# Fitting an antibody to the acidic helices of an SDR oxidoreductase

A surface crowded with glutamate and aspartate poses an awkward problem. Carboxylates are well hydrated, so a binder that covers them must replace the water they lose, or else rest on their carbon stems and leave the charged tips exposed. The site here is such a surface: helices and adjoining loops on an SDR family NAD(P)-dependent oxidoreductase from Bacillales, with a few nonpolar side chains among the charges.

The target sequence, possibly one domain of the protein: MNTQQKVWFITGCSTGFGRELAEKVIESGYKVVASARKLEAIQDLKELNEENVITVALDVTEKDQVQAAVDKAVKEFGRIDVLVNNAGIGYFGAVEE

The starting antibody Fv: VH: EVQLVESGGGLVQPGGSLRLSCAASGLTISDHHMSWVRQAPGKGLEWVSVFSDDGNTNNADSVKGRFTISRDNSKNTLYLQMNSLRAEDTAVYYCARKNGSNIFGVWGQGTTVTVSS VL: DIQMTQSPSSLSASVGDRVTITCRASQSIDTKLNWYQQKPGKAPKLLIYAASQLRSGVPSRFSGSGSGTDFTLTISSLQPEDFAIYYCQESSSPGFAVTFGPGTKVDIK

Modelled complex:
Amino acid sequence: MNTQQKVWFITGCSTGFGRELAEKVIESGYKVVASARKLEAIQDLKELNEENVITVALDVTEKDQVQAAVDKAVKEFGRIDVLVNNAGIGYFGAVEE
Amino acid sequence: EVQLVESGGGLVQPGGSLRLSCAASGLTISDHHMSWVRQAPGKGLEWVSVFSDDGNTNNADSVKGRFTISRDNSKNTLYLQMNSLRAEDTAVYYCARKNGSNIFGVWGQGTTVTVSS
Amino acid sequence: DIQMTQSPSSLSASVGDRVTITCRASQSIDTKLNWYQQKPGKAPKLLIYAASQLRSGVPSRFSGSGSGTDFTLTISSLQPEDFAIYYCQESSSPGFAVTFGPGTKVDIK
């Protein structure tokens, strides 16, 4: 389902805005890479739809972790279309569809 | 493995009180919205109460003022204190984890409360 | 307050039949409608969220459709293990309040 299904990458998904956004994106049928400092806090997001959701542990201040998370997202879903930095600094620019 | 296990049900007279417990394993309840949902014999499901992940609570009108939801994070346990019980409160009470969009993804097996003279 | 109805209240069908259950909300709830299956003596189990999204692990013979006030759960080819009561549930009410439909019992002939 690659031509109509956008891939979102959202940081800071354990609580607040990032969590609410991740839930809405999943409910809309998009693919999501949801990140938080602790995987335990966001594993329930994957339980709804394991095909469309991957979860990653990510401290956005750690460059190696940011790169590893992006690499995992591209490996699993092939692209990133929307990048939402809810957790802090250091986003890459917009990803073309 | 995520599990929710309810306990504390039983037989009680009208006007009495009971405290239900829901012990969670495989999840940290303070990270999630937790809810009680009940089912009267032969009837459908009825939402009862919620403890949101930010600490706020809400009760259904049918139990407002009589039931109090609470949690003990150190024991990873959700509670329902039920006071002034009535015959219509007779039901199986389920503990459930839900998300911010009210999708109930994990349910316990339930505990039975019978209110009878 | 949002009132939910379901139709039919019960049905009997043979293995392999296509089964359709409807749910109606008293006001528009967009696609904020979930479906649950409950087998005798067991807790409910989430099948479909957001009107049409299939939960992981649910067989593809289950599908959901609709928006606004009218919603449908379809089982494309009924199996013996599908004997259960099916509930819809709106998720549009404020304050985390929800309303479940009254349920539809599906019996296998």

Every structure and every effect on binding described here comes from computation, with no experiment behind it. Residues are numbered sequentially along each chain. Binder residues carry a VH or VL label, and each trial is compared with the running best, initially the starting design.

## CDR-H3 and the VL framework

Trial 1 combines VH Arg97 to Asn, VH Ile103 to Leu and VL Tyr49 to Trp. VH Arg97 lies against target Asp44 and forms a salt bridge with target Glu47. VH Ile103 and VL Tyr49 both touch target Glu27 and Leu48, and the tyrosine also meets target Ile26 and hydrogen-bonds to target Asn49.

For predicted binding, the combination is highly detrimental. The variant has no reliable pose from which to read contacts. Losing the positive charge or reshaping the cover over target Leu48 could each be costly, but this trial cannot separate them.

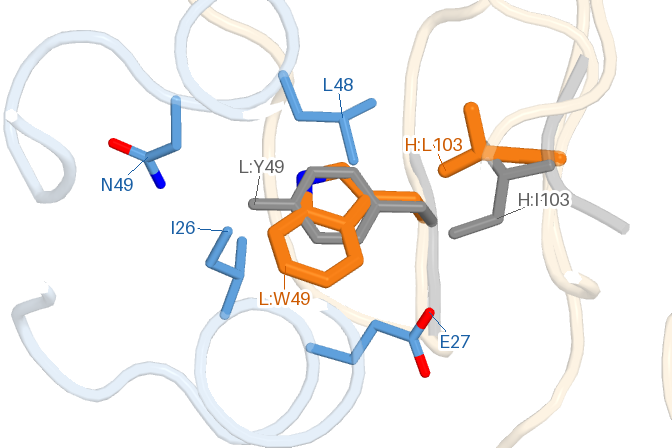
VL Tyr49 to Trp and VH Ile103 to Leu are overlaid on the earlier pose near target Ile26, Glu27, Leu48 and Asn49, with old side chains gray, new ones orange and target residues blue. Each close-up shows one of several predicted models, with close polar atoms joined by dashes; the text counts only contacts that most of the models share.

Trial 2 changes only VH Ile103 to Asn, at the same contact with target Glu27 and Leu48. The predicted outcome is a large loss of affinity, again without a dependable pose. Asparagine is similar in size but polar, and its amide is probably a poor partner for a leucine side chain.

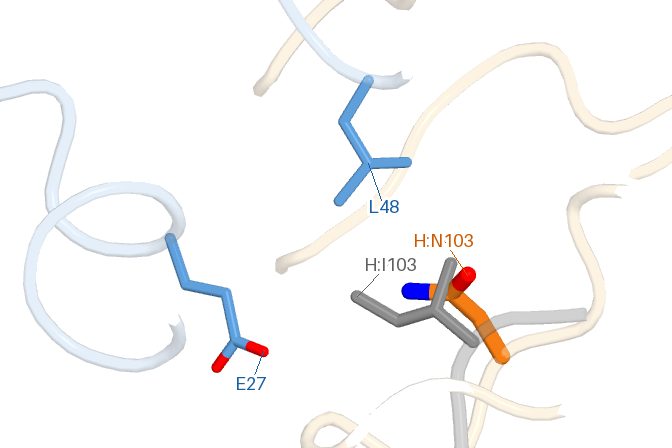
VH Ile103 to Asn is overlaid on the earlier pose beside target Glu27 and Leu48.

## The CDR1 loops

Trial 3 takes VH His32, which rests on target Asp44, to Phe. With this mutation, predicted binding is higher. The phenyl ring keeps that contact and reaches target Ala41 and Gln43, while VH Arg97 gains a hydrogen bond to the same glutamine. A slightly larger, nonpolar ring seems to cover this helix better. The variant becomes the running best.

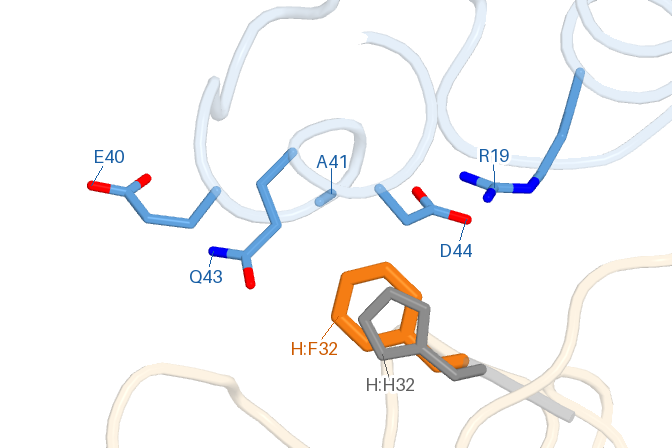
VH His32 to Phe is shown with target Arg19, Glu40, Ala41, Gln43 and Asp44.

Trial 4 examines VL Asp30 to Gly, at a position with no persistent target contact. Modelled binding is diminished, and the aspartate stays. Glycine makes no contact either, but elsewhere VH Phe32 and VH Arg97 let go of target Gln43, and VL Tyr49 loses its hydrogen bond to target Asn49. A more flexible loop might be responsible, though no local contact explains the result.

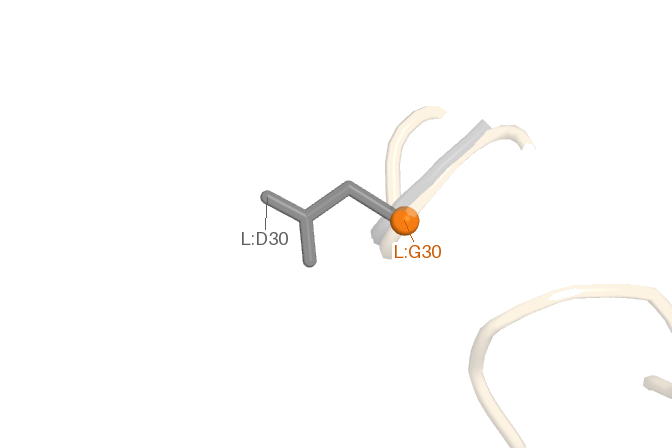
VL Asp30 to Gly is shown with no target residue near enough to draw.

Trial 5 is VH Asp31 to Tyr. The aspartate starts out close to the like charge of target Glu40, and in the running best it touches target Ala41 and forms a salt bridge with target Lys38. The mutation makes predicted binding stronger and is carried forward.

Tyrosine gives up the salt bridge and lies against target Glu40 and Ala41, probably profiting from a broader surface and from removing a negative charge near the glutamate. VL Tyr49 slips off target Ile26, and the hydrogen bonds to target Gln43 and Asn49 that vanished in trial 4 vanish here too, so they appear dispensable.

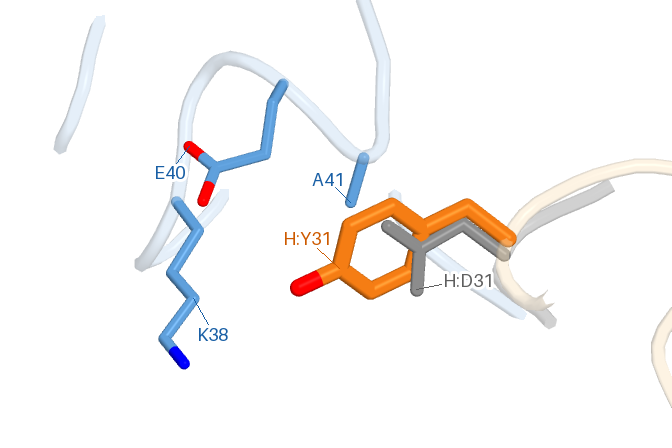
VH Asp31 to Tyr is shown with target Lys38, Glu40 and Ala41.

## In and around CDR-H3 and CDR-L2

Trial 6 brings together VH Ile103 to Pro, VH Phe104 to Leu and VL Thr31 to Pro. Only the isoleucine has lasting contacts, with target Glu27 and Leu48. Introducing these mutations is predicted to lower binding sharply, and the model finds no convincing pose. Proline could distort CDR-H3 and uncover the target leucine, although the other mutations may contribute.

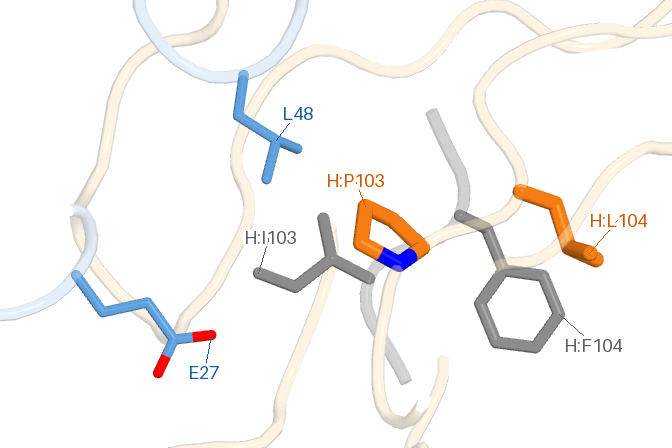
VH Ile103 to Pro and VH Phe104 to Leu are shown with target Glu27 and Leu48.

Trial 7 changes VL Leu54, which only grazes target Leu48, to Gln. For computed binding, the mutation is about neutral, and it is not kept. Glutamine makes the same glancing contact, suggesting that this side chain contributes little to the interface.

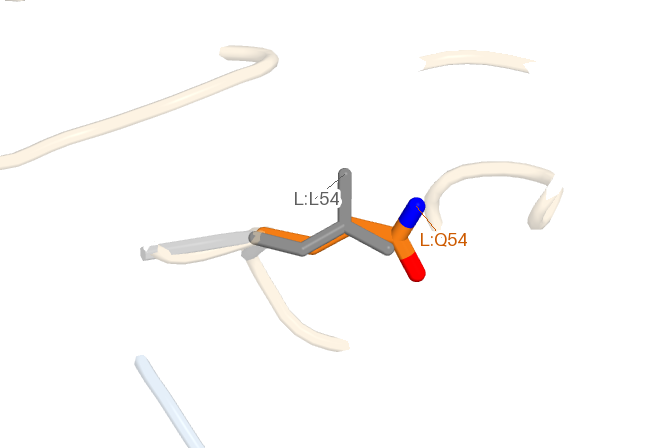
VL Leu54 to Gln is shown with no target residue within drawing range.

Trial 8 combines VH Phe32 to Ile, VH Val106 to Ile and VL Ser56 to Asp. The phenylalanine covers target Ala41, Gln43 and Asp44, and the valine brushes target Glu47. The serine hydrogen-bonds backbone to backbone with target Leu48, and both touches target Glu50 and bonds to its backbone. The predicted outcome is a large loss of affinity.

VH Ile32 reaches only target Asp44. VL Asp56 keeps the backbone bonds and touches target Asn49, but puts a negative charge beside target Glu50. VH Ile106 and VL Arg55 gain contacts with target Glu47, while VH Gly26 leaves target Gln43 and VL Ala50 leaves target Glu27. The missing ring and the charge repulsion are both plausible causes, and neither is isolated.

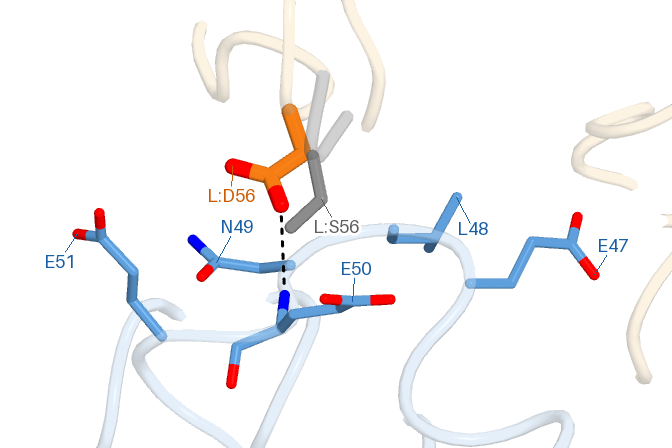
VL Ser56 to Asp is shown with target Glu47, Leu48, Asn49, Glu50 and Glu51.

Trial 9 tests VL Thr31 to Pro alone, where threonine has no regular target contact. Predicted binding holds roughly steady, and the running best is unchanged. Proline also stays clear of the target. Its tolerance here points to the VH mutations as the likelier trouble in trial 6.

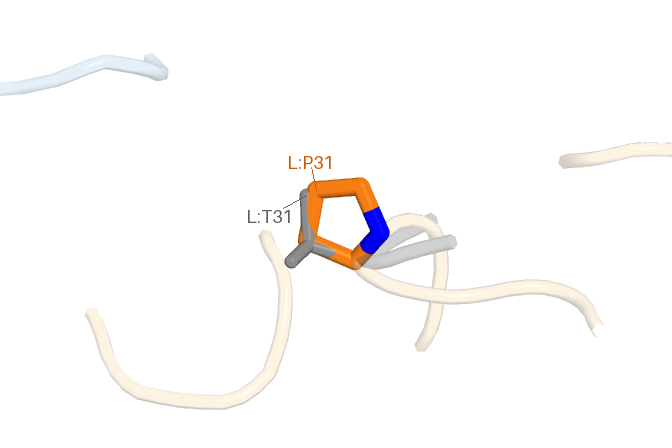
VL Thr31 to Pro is shown without target residues, as none lies close enough.

## VL against target Glu27 and Leu48

Trial 10 examines VL Ala50 to Lys, replacing a methyl group that sits against target Glu27. Modelled binding is greatly diminished, with no trustworthy pose. Lysine looks attractive beside a glutamate, but a close contact made by alanine may leave no room for so long a side chain.

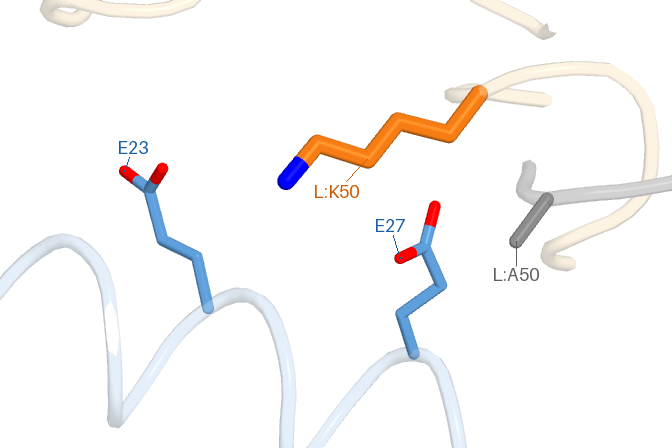
VL Ala50 to Lys is shown with target Glu23 and Glu27.

Trial 11 is VL Tyr49 to His. In the running best, this framework tyrosine leans on target Glu27 and Leu48. The mutation makes predicted binding much weaker, and the pose becomes uncertain. Histidine is aromatic, but its smaller, more polar ring probably cannot cover the same surface.

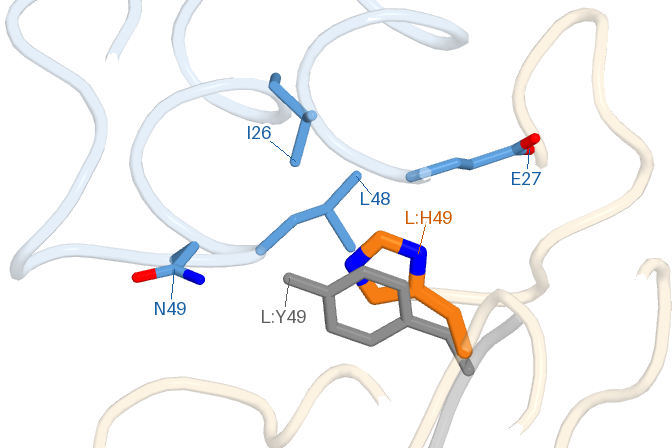
VL Tyr49 to His is shown with target Ile26, Glu27, Leu48 and Asn49.

Trial 12 tries VL Tyr49 to Asn at that same contact. Introducing it is expected to lower binding steeply, and no secure pose emerges. A short amide can make hydrogen bonds but offers little nonpolar surface. Together with histidine and, less cleanly, the tryptophan of trial 1, this suggests a preference for tyrosine's particular size and shape.

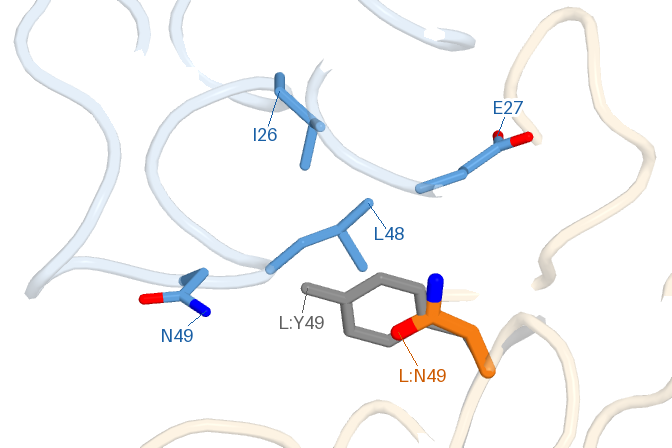
VL Tyr49 to Asn is overlaid on the earlier pose near target Ile26, Glu27, Leu48 and Asn49.

## The VH loops and their VL neighbors

Trial 13 combines VH Arg97 to Tyr, VH Asn99 to Arg and VL Ser56 to Thr. The arginine touches target Asp44 and pairs with target Glu47, the asparagine lies against target Glu23, and the serine holds the target backbone at Leu48 and Glu50.

For predicted binding, this set is severely detrimental, leaving no credible pose. As in trial 1, the arginine that pairs with target Glu47 is removed, which makes it a suspect without proving it the cause.

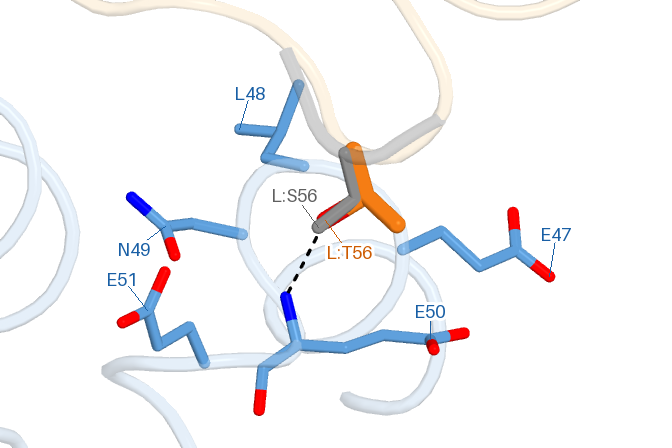
VL Ser56 to Thr is shown with target Glu47, Leu48, Asn49, Glu50 and Glu51.

Trial 14 combines VH Leu27 to Gly, VH Ser101 to Leu and VL Thr31 to Pro. The leucine skims target Gln43, the serine hydrogen-bonds to target Glu27, and the threonine has no stable contact. The predicted outcome is a gain of affinity, and all three mutations join the running best.

VH Leu101 now lies across target Glu23 and Glu27, plausibly on their carbon stems. VL Pro31 also touches target Glu27, VL Lys32 forms a salt bridge with it, and VL Tyr49 recovers target Ile26 and Asn49. VH Gly27 makes no lasting contact, VH Gly26 and Phe32 leave target Gln43, and VH Arg97 leaves target Asp44. The interface seems to tighten around target Glu27. Proline alone was neutral in trial 9, so the gain probably needs at least one VH mutation, but the credit cannot be divided.

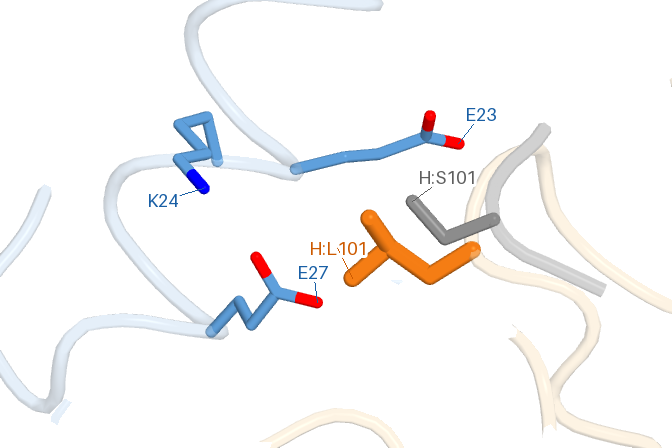
VH Ser101 to Leu is shown with target Glu23, Lys24 and Glu27.

Trial 15 combines VH Thr28 to Met, VH Phe32 to Leu and VH Leu101 to Ile. The threonine is in marginal contact with target Glu40, the phenylalanine covers target Ala41 and Asp44, and the leucine spans target Glu23 and Glu27. With these mutations, predicted binding is far lower, and the variant is dropped. No pose is reliable enough to explain why, though, as in trial 8, the ring at VH position 32 is gone.

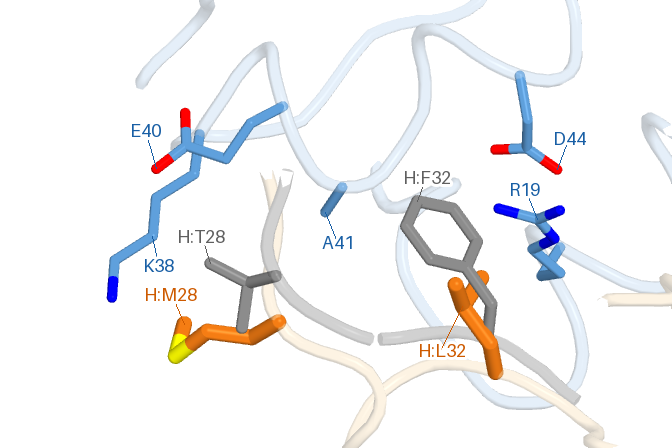
VH Phe32 to Leu and VH Thr28 to Met are shown with target Arg19, Lys38, Glu40, Ala41 and Asp44.

## The whole interface

The best design is the one from trial 14, carrying VH Leu27 to Gly, VH Asp31 to Tyr, VH His32 to Phe, VH Ser101 to Leu and VL Thr31 to Pro. Its predicted binding is far better than that of the starting design, and its interface is modelled with confidence.

Its sequence: VH: EVQLVESGGGLVQPGGSLRLSCAASGGTISYFHMSWVRQAPGKGLEWVSVFSDDGNTNNADSVKGRFTISRDNSKNTLYLQMNSLRAEDTAVYYCARKNGLNIFGVWGQGTTVTVSS VL: DIQMTQSPSSLSASVGDRVTITCRASQSIDPKLNWYQQKPGKAPKLLIYAASQLRSGVPSRFSGSGSGTDFTLTISSLQPEDFAIYYCQESSSPGFAVTFGPGTKVDIK

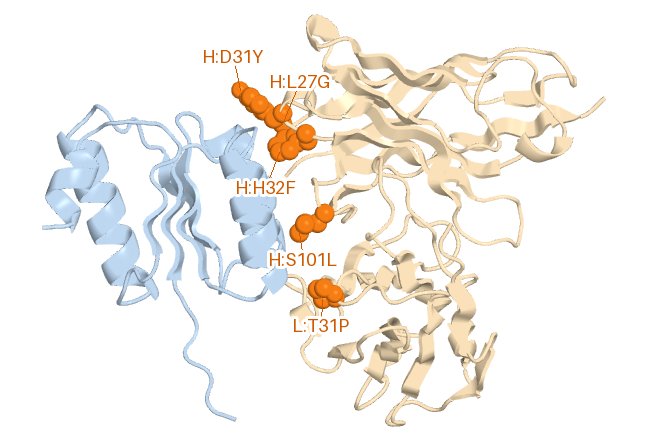
The final complex shows the target in pale blue and the binder in pale orange, with side chains that differ from the start as orange spheres.

For this target, the predictions favor shaped nonpolar cover with a few well-placed charges. Target Leu48 suits VH Ile103 and VL Tyr49, with VL Arg55 alongside. The helix bearing target Glu40, Ala41 and Asp44 favors aromatic rings at VH positions 31 and 32. Target Glu27 favors a small neighbor at VL position 50 and, on evidence from combined mutations, a leucine at VH position 101.

The best model pairs VH Arg97 with target Glu47 and VL Lys32 with target Glu27, although that lysine also sits near the like charge of target Lys24. Hydrogen bonds involving backbone atoms complete the interface, linking VH Gly100 to target Glu23, VL Gln53 to target Ile26 and Glu27, and VL Ser56 to target Leu48 and Glu50.

The predictions argue against small polar replacements for VH Ile103 or VL Tyr49, a long side chain at VL position 50 even with a complementary charge, and glycine at VL position 30. More tentatively, they discourage removing VH Arg97, trading VH Phe32 for an aliphatic residue, or placing a carboxylate beside target Glu40 or Glu50.